# Side-chain changes in a nanobody against a nuclear transport factor 2 family protein

The target was a nuclear transport factor 2 family protein from Actinomycetota, and the binder was a nanobody of 112 residues. Nothing was measured experimentally: all structures and binding effects are computational predictions.

Target sequence: MSTRETVDRFLDALGRLEEHEEVDPLVELFADDVRVDTATATDALRGSDGARKLWQEDRELFRSVSSEFRNQVVEGDVAILEWQRTAEGQDGGDLSHPGVTVLEVDGDRIARFAVYFDAARLHVRKPG

Starting nanobody: EVQLVESGGGLVQAGGSLRLSCVASGITVKNSLMAWYRQPPGNERDWVATIIGALIFYADSVKGRFTVSRDNAKNTLYLQMNSLEPEDTATYYCWDLRSDIWGQGTLVTVSS

A model of the two together, with the target as the first chain:
């Protein structure tokens, strides 16, 4: 029930989504009233339906996706996760970009999920 | 072949609203990474917003006033622009990240 244990479950569930397209284990970690934020929009998605939309639509963009986590910092009920994501689009082209995720945890559930990356600087590279 | 066609631009008074459309072919808007950019007269293209799956990212200058949405049945990306200011005057372009294809643009002029 620690915040670290919830983060570990999130990382495991994310790996299952990425590798096996299993969305339910990840969505189940999100609180019924979860907030989903970006750097420039707060409360962009809400609740279990919002969490499902987030993860299912993100996974559907890519034929393959892999996240590598570099730094993980957990303090109190907050986690900061630094990552590099590499993905292959459905129509070809590779995307690779860094980012940061903030998790705010309440008990054994994620109450706020925020994602930050430079969306203005994204580009797709030819498969090589 | 990817083609993007913007429409909905025009002349509007400050404080007004306008909705831009970007009709896509050769890609499926639902499954695409797409963005809105704008080019003010005599200036470089500036980023406005990016849509990635269910998440939408906005430039600080438009946050809270502009909203991106999709109509998957019409294969169309929208930009709803509210509380328009003269500084929003620009040619607005939609862009498909994967193909690096831009539309021809639609002009928005916001008068005082």
């Amino acid at each position: 029930m620690s915040t670290r244990e919830t983060v570990d479950r999130f990382l495991d569930a994310l790996g299952r989504l990425e590798e096996h397209e299993e969305v339910d284990p990840l969505v189940e970690l999100f609180a019924d009233d979860v907030r989903v934020d970006t750097a420039t929009a707060t409360d962009a998605l809400r609740g279990s339906d919002g969490a499902r939309k987030l993860w299912q639509e993100d996974r559907e963009l890519f034929r393959s996706v892999s996240s590598e986590f570099r730094n993980q910092v957990v303090e109190g009920d907050v986690a900061i996760l630094e990552w590099q994501r590499t993905a292959e689009g459905q129509d070809g082209g590779d995307l690779s970009h860094p980012g940061v995720t903030v998790l705010e945890v309440d008990g054994d559930r994620i109450a706020r999920f925020a994602v930050y990356f430079d969306a203005a600087r994204l580009h797709v590279r030819k498969p090589g | 072949e990817v083609q993007l066609v913007e429409s909905g631009g025009g002349l509007v008074q400050a404080g007004g609203s306008l909705r831009l459309s970007c009709v896509a072919s050769g890609i499926t808007v639902k499954n695409s990474l797409m963005a809105w950019y704008r080019q003010p007269p005599g200036n470089e293209r500036d980023w406005v917003a990016t849509i990635i799956g269910a998440l939408i990212f906005y430039a600080d200058s438009v946050k809270g006033r502009f909203t991106v949405s999709r109509d998957n049945a019409k294969n169309t990306l929208y930009l709803q622009m509210n509380s328009l200011e003269p500084e929003d005057t620009a040619t607005y372009y939609c862009w498909d990240l994967r193909s690096d294809i831009w539309g021809q643009g639609t002009l928005v002029t916001v008068s005082s």

Residues are numbered sequentially along each chain, not by an antibody scheme.

The starting design engaged the target through all three binding loops (CDRs) and part of its framework. In CDR1, Lys30 formed a salt bridge with target Glu60, and Leu33 rested against target Leu61. In CDR2, Ile52, Ala54, Leu55 and Phe57 spread across a target helix, a strand and nearby loops, while Tyr58 made a backbone hydrogen bond to target Thr40. In CDR3, Leu97 met target Leu122 and Val124, and Arg98 paired with target Asp91. The framework contributed Trp47, lying against target Ala119 and Ala120, and Arg70, paired with target Glu57.

Each candidate was made from and compared with the best design so far, called the template.

## Ala54→Asp

Under Ala54→Asp, the predicted interface became much weaker. This CDR2 alanine had sat against target Lys53 and Glu57, and the aspartate variant could not be placed reliably. A carboxylate beside Glu57 probably brought repulsion and a cost in lost hydration that Lys53 could not offset.

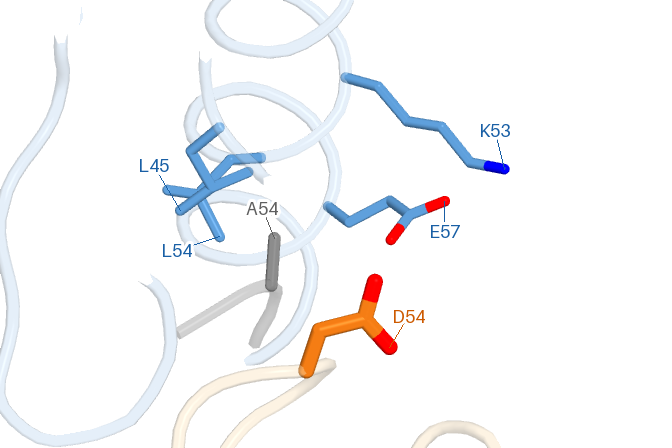
Ala54→Asp near target Lys53, Leu54 and Glu57, with the old side chain gray, the new one orange and target residues blue. Only one of the repeated predictions is pictured each time, with dashes for its possible hydrogen bonds; only those that persist from model to model count as bonds in the text.

## Ile56→Val

The Ile56→Val candidate was predicted to bind about as strongly as the template, which was retained. In CDR2, isoleucine had only grazed target Thr38, Thr40 and Ala41, and valine still brushed both threonines. Removing a carbon from so peripheral a side chain apparently mattered little.

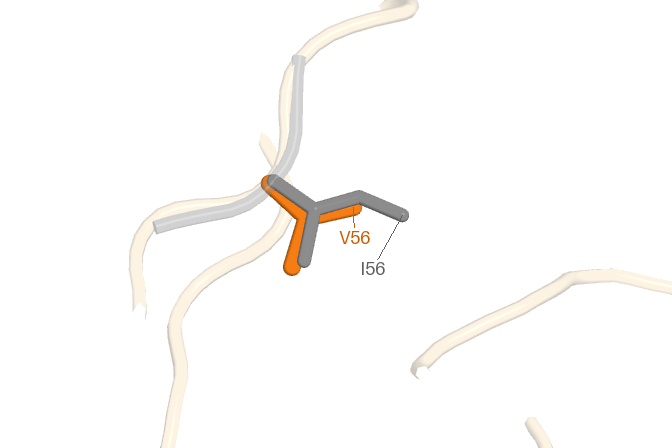
Ile56→Val, with no target residue close enough to be drawn.

## Asn31→Tyr

The Asn31→Tyr variant showed better predicted binding and became the template. The CDR1 asparagine had skimmed target Glu60 and Leu61, whereas tyrosine settled against Glu60. A backbone hydrogen bond also appeared between binder Ala54 and target Glu57. The broad ring plausibly covered the glutamate's aliphatic stem and helped seat the binder on the helix.

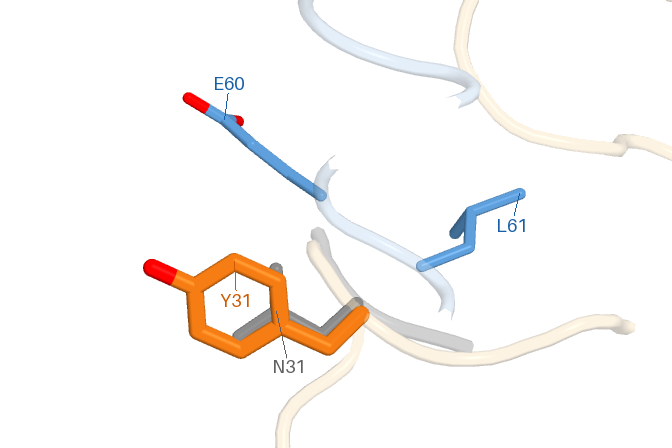
Asn31→Tyr beside target Glu60 and Leu61.

## Gly53→Arg

Introduced into CDR2, Gly53→Arg was a large setback for predicted binding. The glycine had lain just within reach of target Glu57 and Leu61; with arginine, no dependable pose emerged. Although the helix was acidic, there was probably too little room for a long side chain.

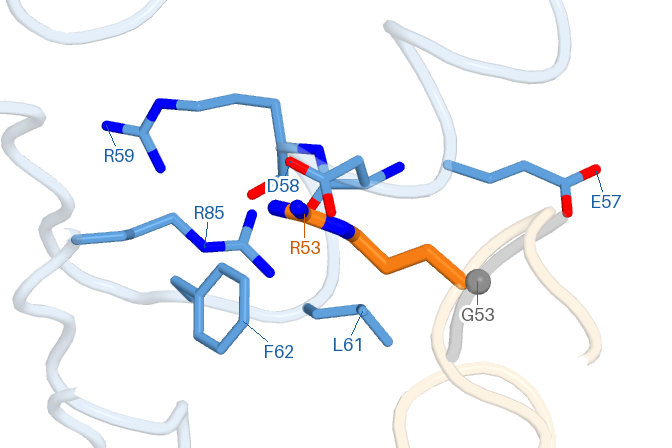
Gly53→Arg laid onto the template's pose, near target Glu57, Asp58, Leu61 and Phe62.

## Leu33→Ser

With Leu33→Ser, the modelled interface weakened greatly. The CDR1 leucine had made a hydrophobic contact with target Leu61, and the serine variant had no well-defined placement. A short, polar side chain presumably could not cover that nonpolar surface.

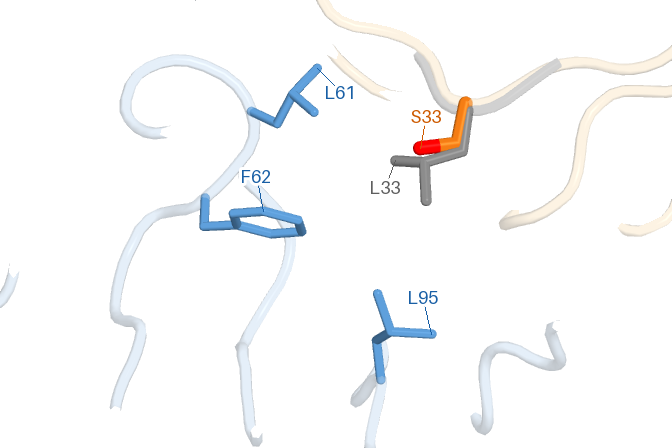
Leu33→Ser laid onto the template's pose, near target Leu61, Phe62 and Leu95.

## Met34→Leu and Ile56→Thr

The candidate combining Met34→Leu and Ile56→Thr was predicted to bind more strongly than the template, and both changes were carried forward. Position 34 in CDR1 made no lasting target contact with either side chain. Threonine, like isoleucine, only grazed target Thr38, Thr40 and Ala41. The salt bridge from binder Lys30 to target Glu60, which had lapsed, returned. The benefit may have been indirect, and this comparison could not assign it to either change.

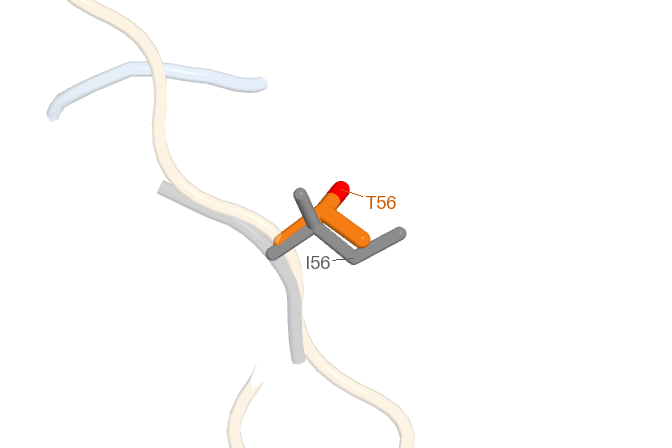
Ile56→Thr, with no target residue near enough to appear.

## Ser32→Gly

The Ser32→Gly variant showed poorer predicted binding. Both residues made only glancing contact with target Leu61, so the local contacts offered no explanation. Binder Ala54 lost touch with target Leu45, perhaps because a more flexible CDR1 altered how the loops sat.

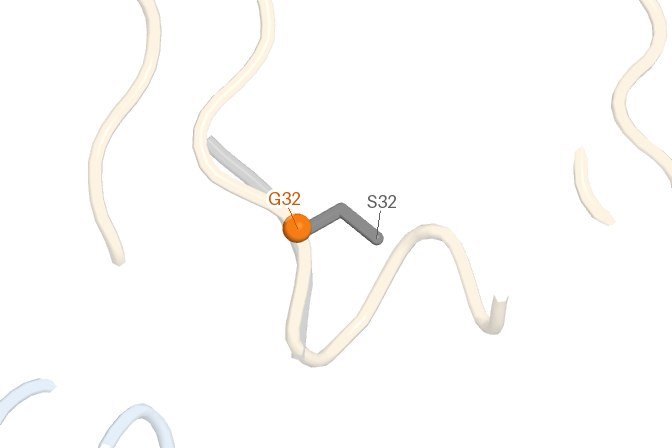
Ser32→Gly, with no target residue within drawing range.

## Thr50→Pro and Ala54→Gly

Together, Thr50→Pro and Ala54→Gly were a severe setback for predicted binding. In CDR2, Thr50 had brushed target Ala119, while Ala54 had nestled against target Leu45, Lys53 and Glu57 and hydrogen-bonded to the last through its backbone. The variant had no reliable pose. Proline could have distorted the backbone, and glycine removed a well-placed methyl group; either might have been responsible.

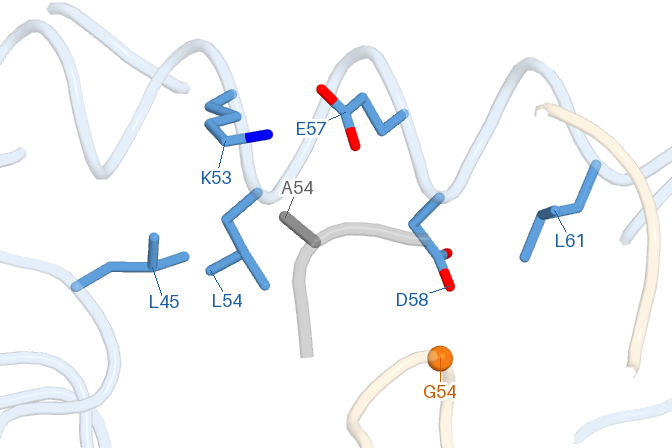
Ala54→Gly laid onto the template's pose, near target Leu45, Lys53, Leu54 and Glu57.

## Tyr31→Trp and Leu97→Pro

Under Tyr31→Trp and Leu97→Pro, the computed interface became far weaker. Tryptophan kept the contact with target Glu60 and added Gln90. In CDR3, leucine had lain against target Leu122, His123 and Val124, but proline retained only His123. Binder Ala54 also left target Leu45. The lost hydrophobic packing made proline the likelier cause, although neither change was tested alone.

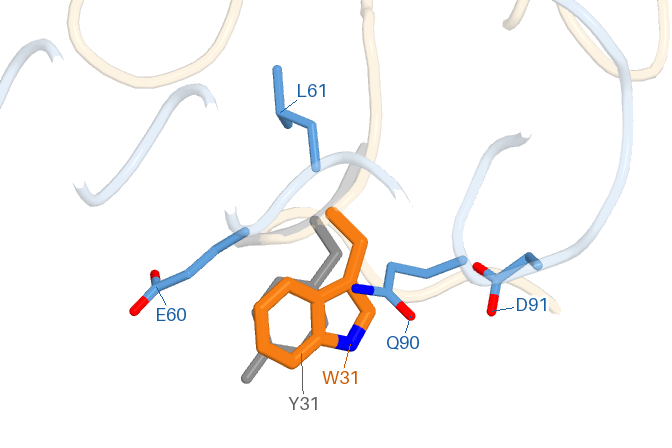
Tyr31→Trp near target Glu60, Leu61, Gln90 and Asp91.

## Phe57→Asn

The Phe57→Asn candidate was expected to bind much more weakly than the template. The CDR2 ring had spanned target Thr38, Phe117 and Ala119. Asparagine instead touched and hydrogen-bonded to target Thr40, and binder Ala54 lost its contact with target Leu45. The new polar bond seemed a poor exchange for broad aromatic packing.

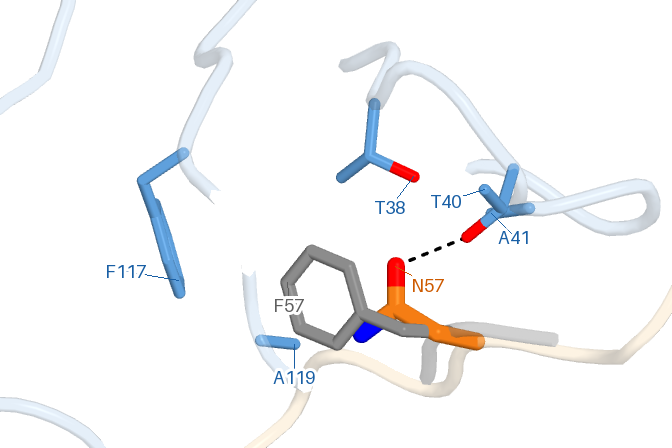
Phe57→Asn among target Thr38, Thr40, Phe117 and Ala119.

## Tyr31→Asn

The Tyr31→Asn variant showed poorer predicted binding. Restoring the original residue replaced firm packing on target Glu60 with faint contacts to Glu60 and Leu61. This suggested that the ring remained useful after the changes at binder positions 34 and 56.

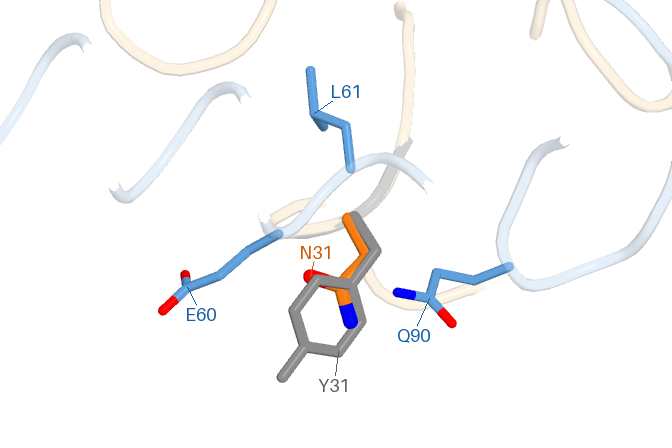
Tyr31→Asn near target Glu60, Leu61 and Gln90.

## Gly53→Ser and Tyr58→Phe

Introduced together into CDR2, Gly53→Ser and Tyr58→Phe were a setback for predicted binding. Where glycine had scarcely met the helix, serine pressed against target Glu57 and Asp58 and hydrogen-bonded to the backbone of target Leu54 and Asp58. Phenylalanine preserved the backbone bond to target Thr40. Binder Leu55 gained target Leu45, but binder Ala54 lost its packing on Glu57. Even serine may have crowded the loop, though the missing tyrosine hydroxyl could also have contributed.

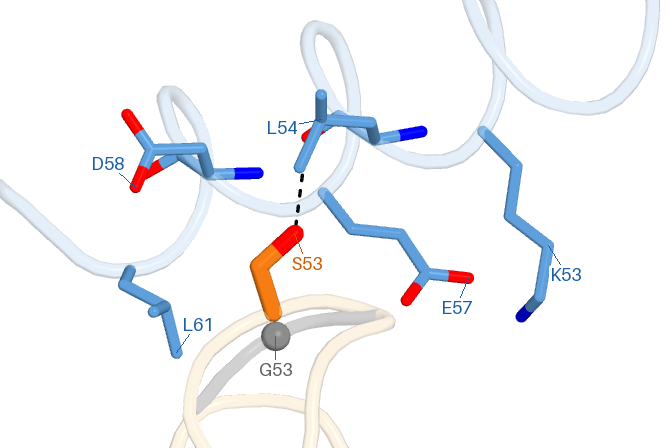
Gly53→Ser beside target Leu54, Glu57, Asp58 and Leu61.

## Gly53→Arg

When Gly53→Arg was applied to the updated template, the predicted interface again became far weaker. Glycine's light contacts with target Glu57 and Leu61 gave way to an uncertain pose, consistent with a shortage of space that favorable charge could not overcome.

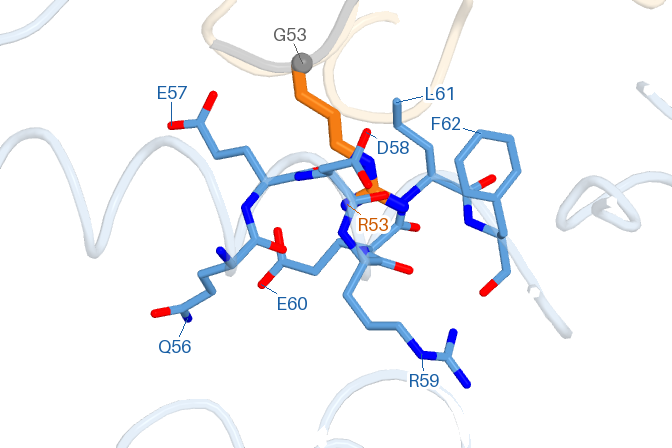
Gly53→Arg laid onto the template's pose, near target Glu57, Asp58, Glu60 and Leu61.

## Tyr31→Gly

The Tyr31→Gly candidate was predicted to bind more weakly than the template. Glycine gave up the packing on target Glu60 and merely brushed Leu61. Binder Trp47 gained contact with target Ala119, which apparently did not make up for the missing ring.

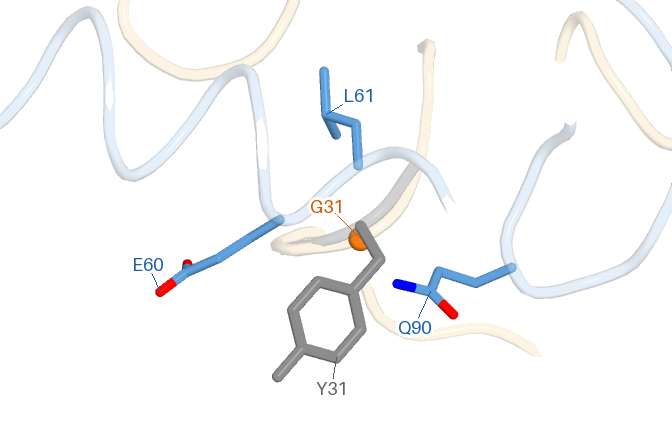
Tyr31→Gly near target Glu60, Leu61 and Gln90.

## Leu55→Tyr

The Leu55→Tyr variant showed much poorer modelled binding. The CDR2 leucine had fitted against target Thr38 and Leu54; tyrosine kept both and reached target Val115. However, binder Ala54 exchanged its packing on target Glu57 for Leu54, and binder Phe57 lost target Thr38. The larger, hydroxyl-bearing ring probably displaced its neighbors.

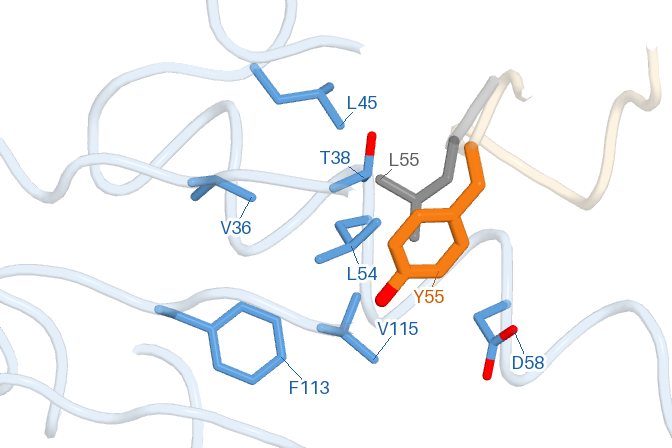
Leu55→Tyr among target Thr38, Leu45, Leu54 and Val115.

## Tyr31→Asp

Introduced into the template, Tyr31→Asp was a major setback for predicted binding. Tyrosine had rested on target Glu60, while the aspartate variant could not be positioned with confidence. Because neutral asparagine and glycine had cost less, repulsion from Glu60 probably compounded the loss of the ring.

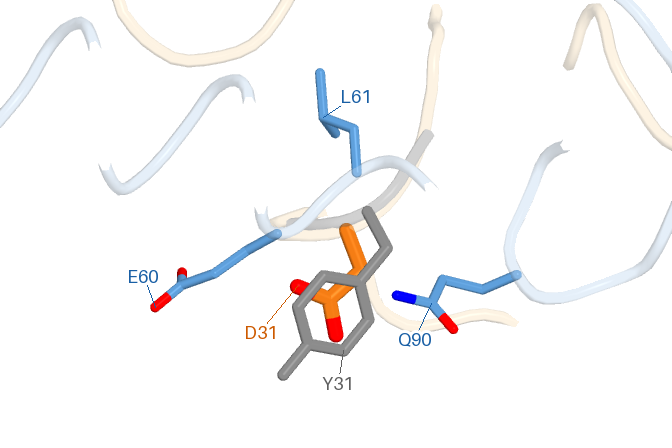
Tyr31→Asp near target Glu60, Leu61 and Gln90.

## Tyr31→Asn and Leu34→Met

Under Tyr31→Asn and Leu34→Met, the predicted interface became much weaker. Asparagine again only skimmed target Glu60 and Leu61, position 34 still had no stable target contact, and binder Trp47 gained target Ala119. The decline exceeded that for Tyr31→Asn alone, suggesting that Leu34 helped, perhaps by supporting CDR1 from within the nanobody.

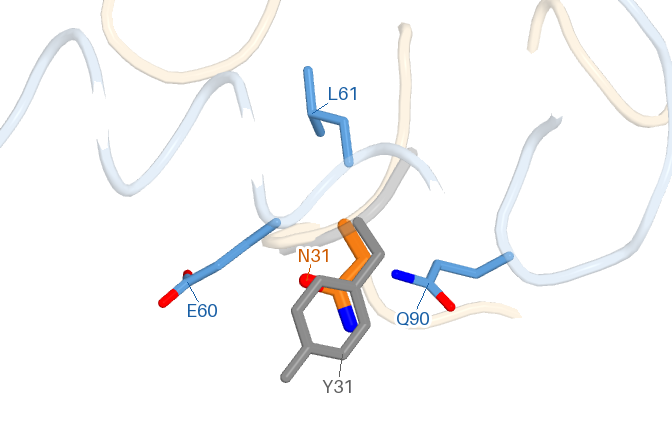
Tyr31→Asn beside target Glu60, Leu61 and Gln90.

## Leu55→Ala

The Leu55→Ala candidate was computed to bind far more weakly than the template. Alanine hardly reached target Thr38 and Leu54, against which leucine had packed. Binder Lys30 and Tyr31 lost their interactions with target Glu60, and binder Phe57 lost target Thr38, although binder Trp47 and Tyr58 gained packing on target Ala119 and Thr40, respectively. With tyrosine also disfavored, the site appeared to need a side chain of leucine's size and shape.

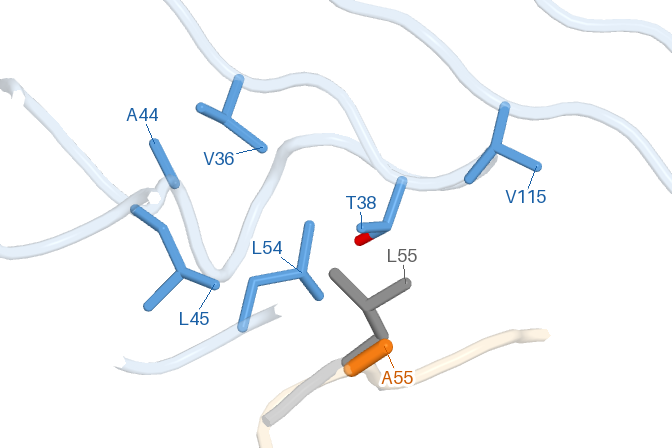
Leu55→Ala among target Val36, Thr38, Leu45 and Leu54.

## Arg98→Phe

The Arg98→Phe variant showed better predicted binding and became the template. By this stage, the CDR3 arginine no longer paired with target Asp91 and only grazed residues such as target Leu61, Gln90 and Val124. Phenylalanine packed against target Phe62, Glu88, Gly89, Gly93 and Leu95. Binder Leu97 also gained Leu95, and binder Trp47 gained target Ala119, although the salt bridge from binder Lys30 to target Glu60 disappeared. A flat, nonpolar ring plausibly suited this patch, where glycines allowed a close approach beside hydrophobic side chains.

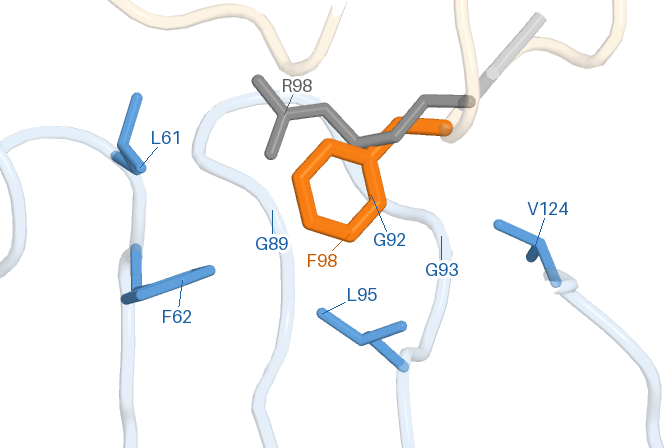
Arg98→Phe among target Phe62, Gly89, Gly93 and Leu95.

## The resulting design and the target's preferences

The best design overall carried Asn31→Tyr, Met34→Leu, Ile56→Thr and Arg98→Phe. It was predicted to bind far better than the starting nanobody, with a confidently modelled interface.

Final nanobody: EVQLVESGGGLVQAGGSLRLSCVASGITVKYSLLAWYRQPPGNERDWVATIIGALTFYADSVKGRFTVSRDNAKNTLYLQMNSLEPEDTATYYCWDLFSDIWGQGTLVTVSS

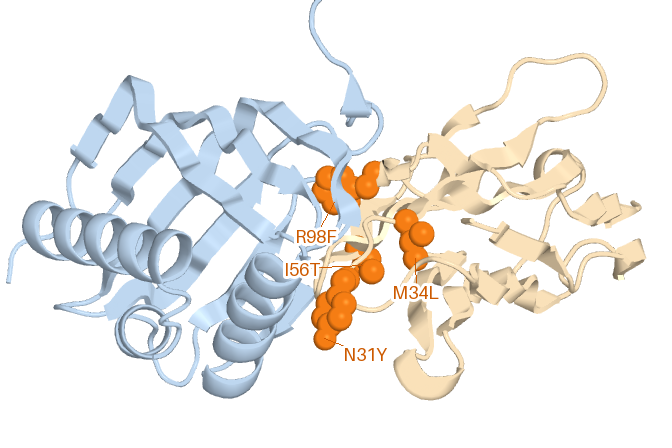
The final complex, with the target pale blue, the binder pale orange and side chains that differ from the start as orange spheres.

The predictions favored closely fitted nonpolar and aromatic side chains. The binder's interface rested on Leu33 against target Leu61, Leu55 against target Thr38 and Leu54, and Phe57 across target Thr38, Phe117 and Ala119. It benefited from tyrosine at position 31 over target Glu60 and phenylalanine at position 98 beside target Phe62 and Leu95. Leu97 probably mattered as well, and Leu34 seemed to help indirectly.

Where CDR2 approached the target helix, the predictions favored keeping the small Gly53 and Ala54, while peripheral position 56 was more tolerant. They argued against acidic side chains facing target Glu57 or Glu60, bulk at binder position 53, and either shrinking or enlarging Leu55. Proline, tried only in paired changes, warranted caution at binder positions 50 and 97. Added contacts or hydrogen bonds did not improve predicted binding when they came at the expense of established packing.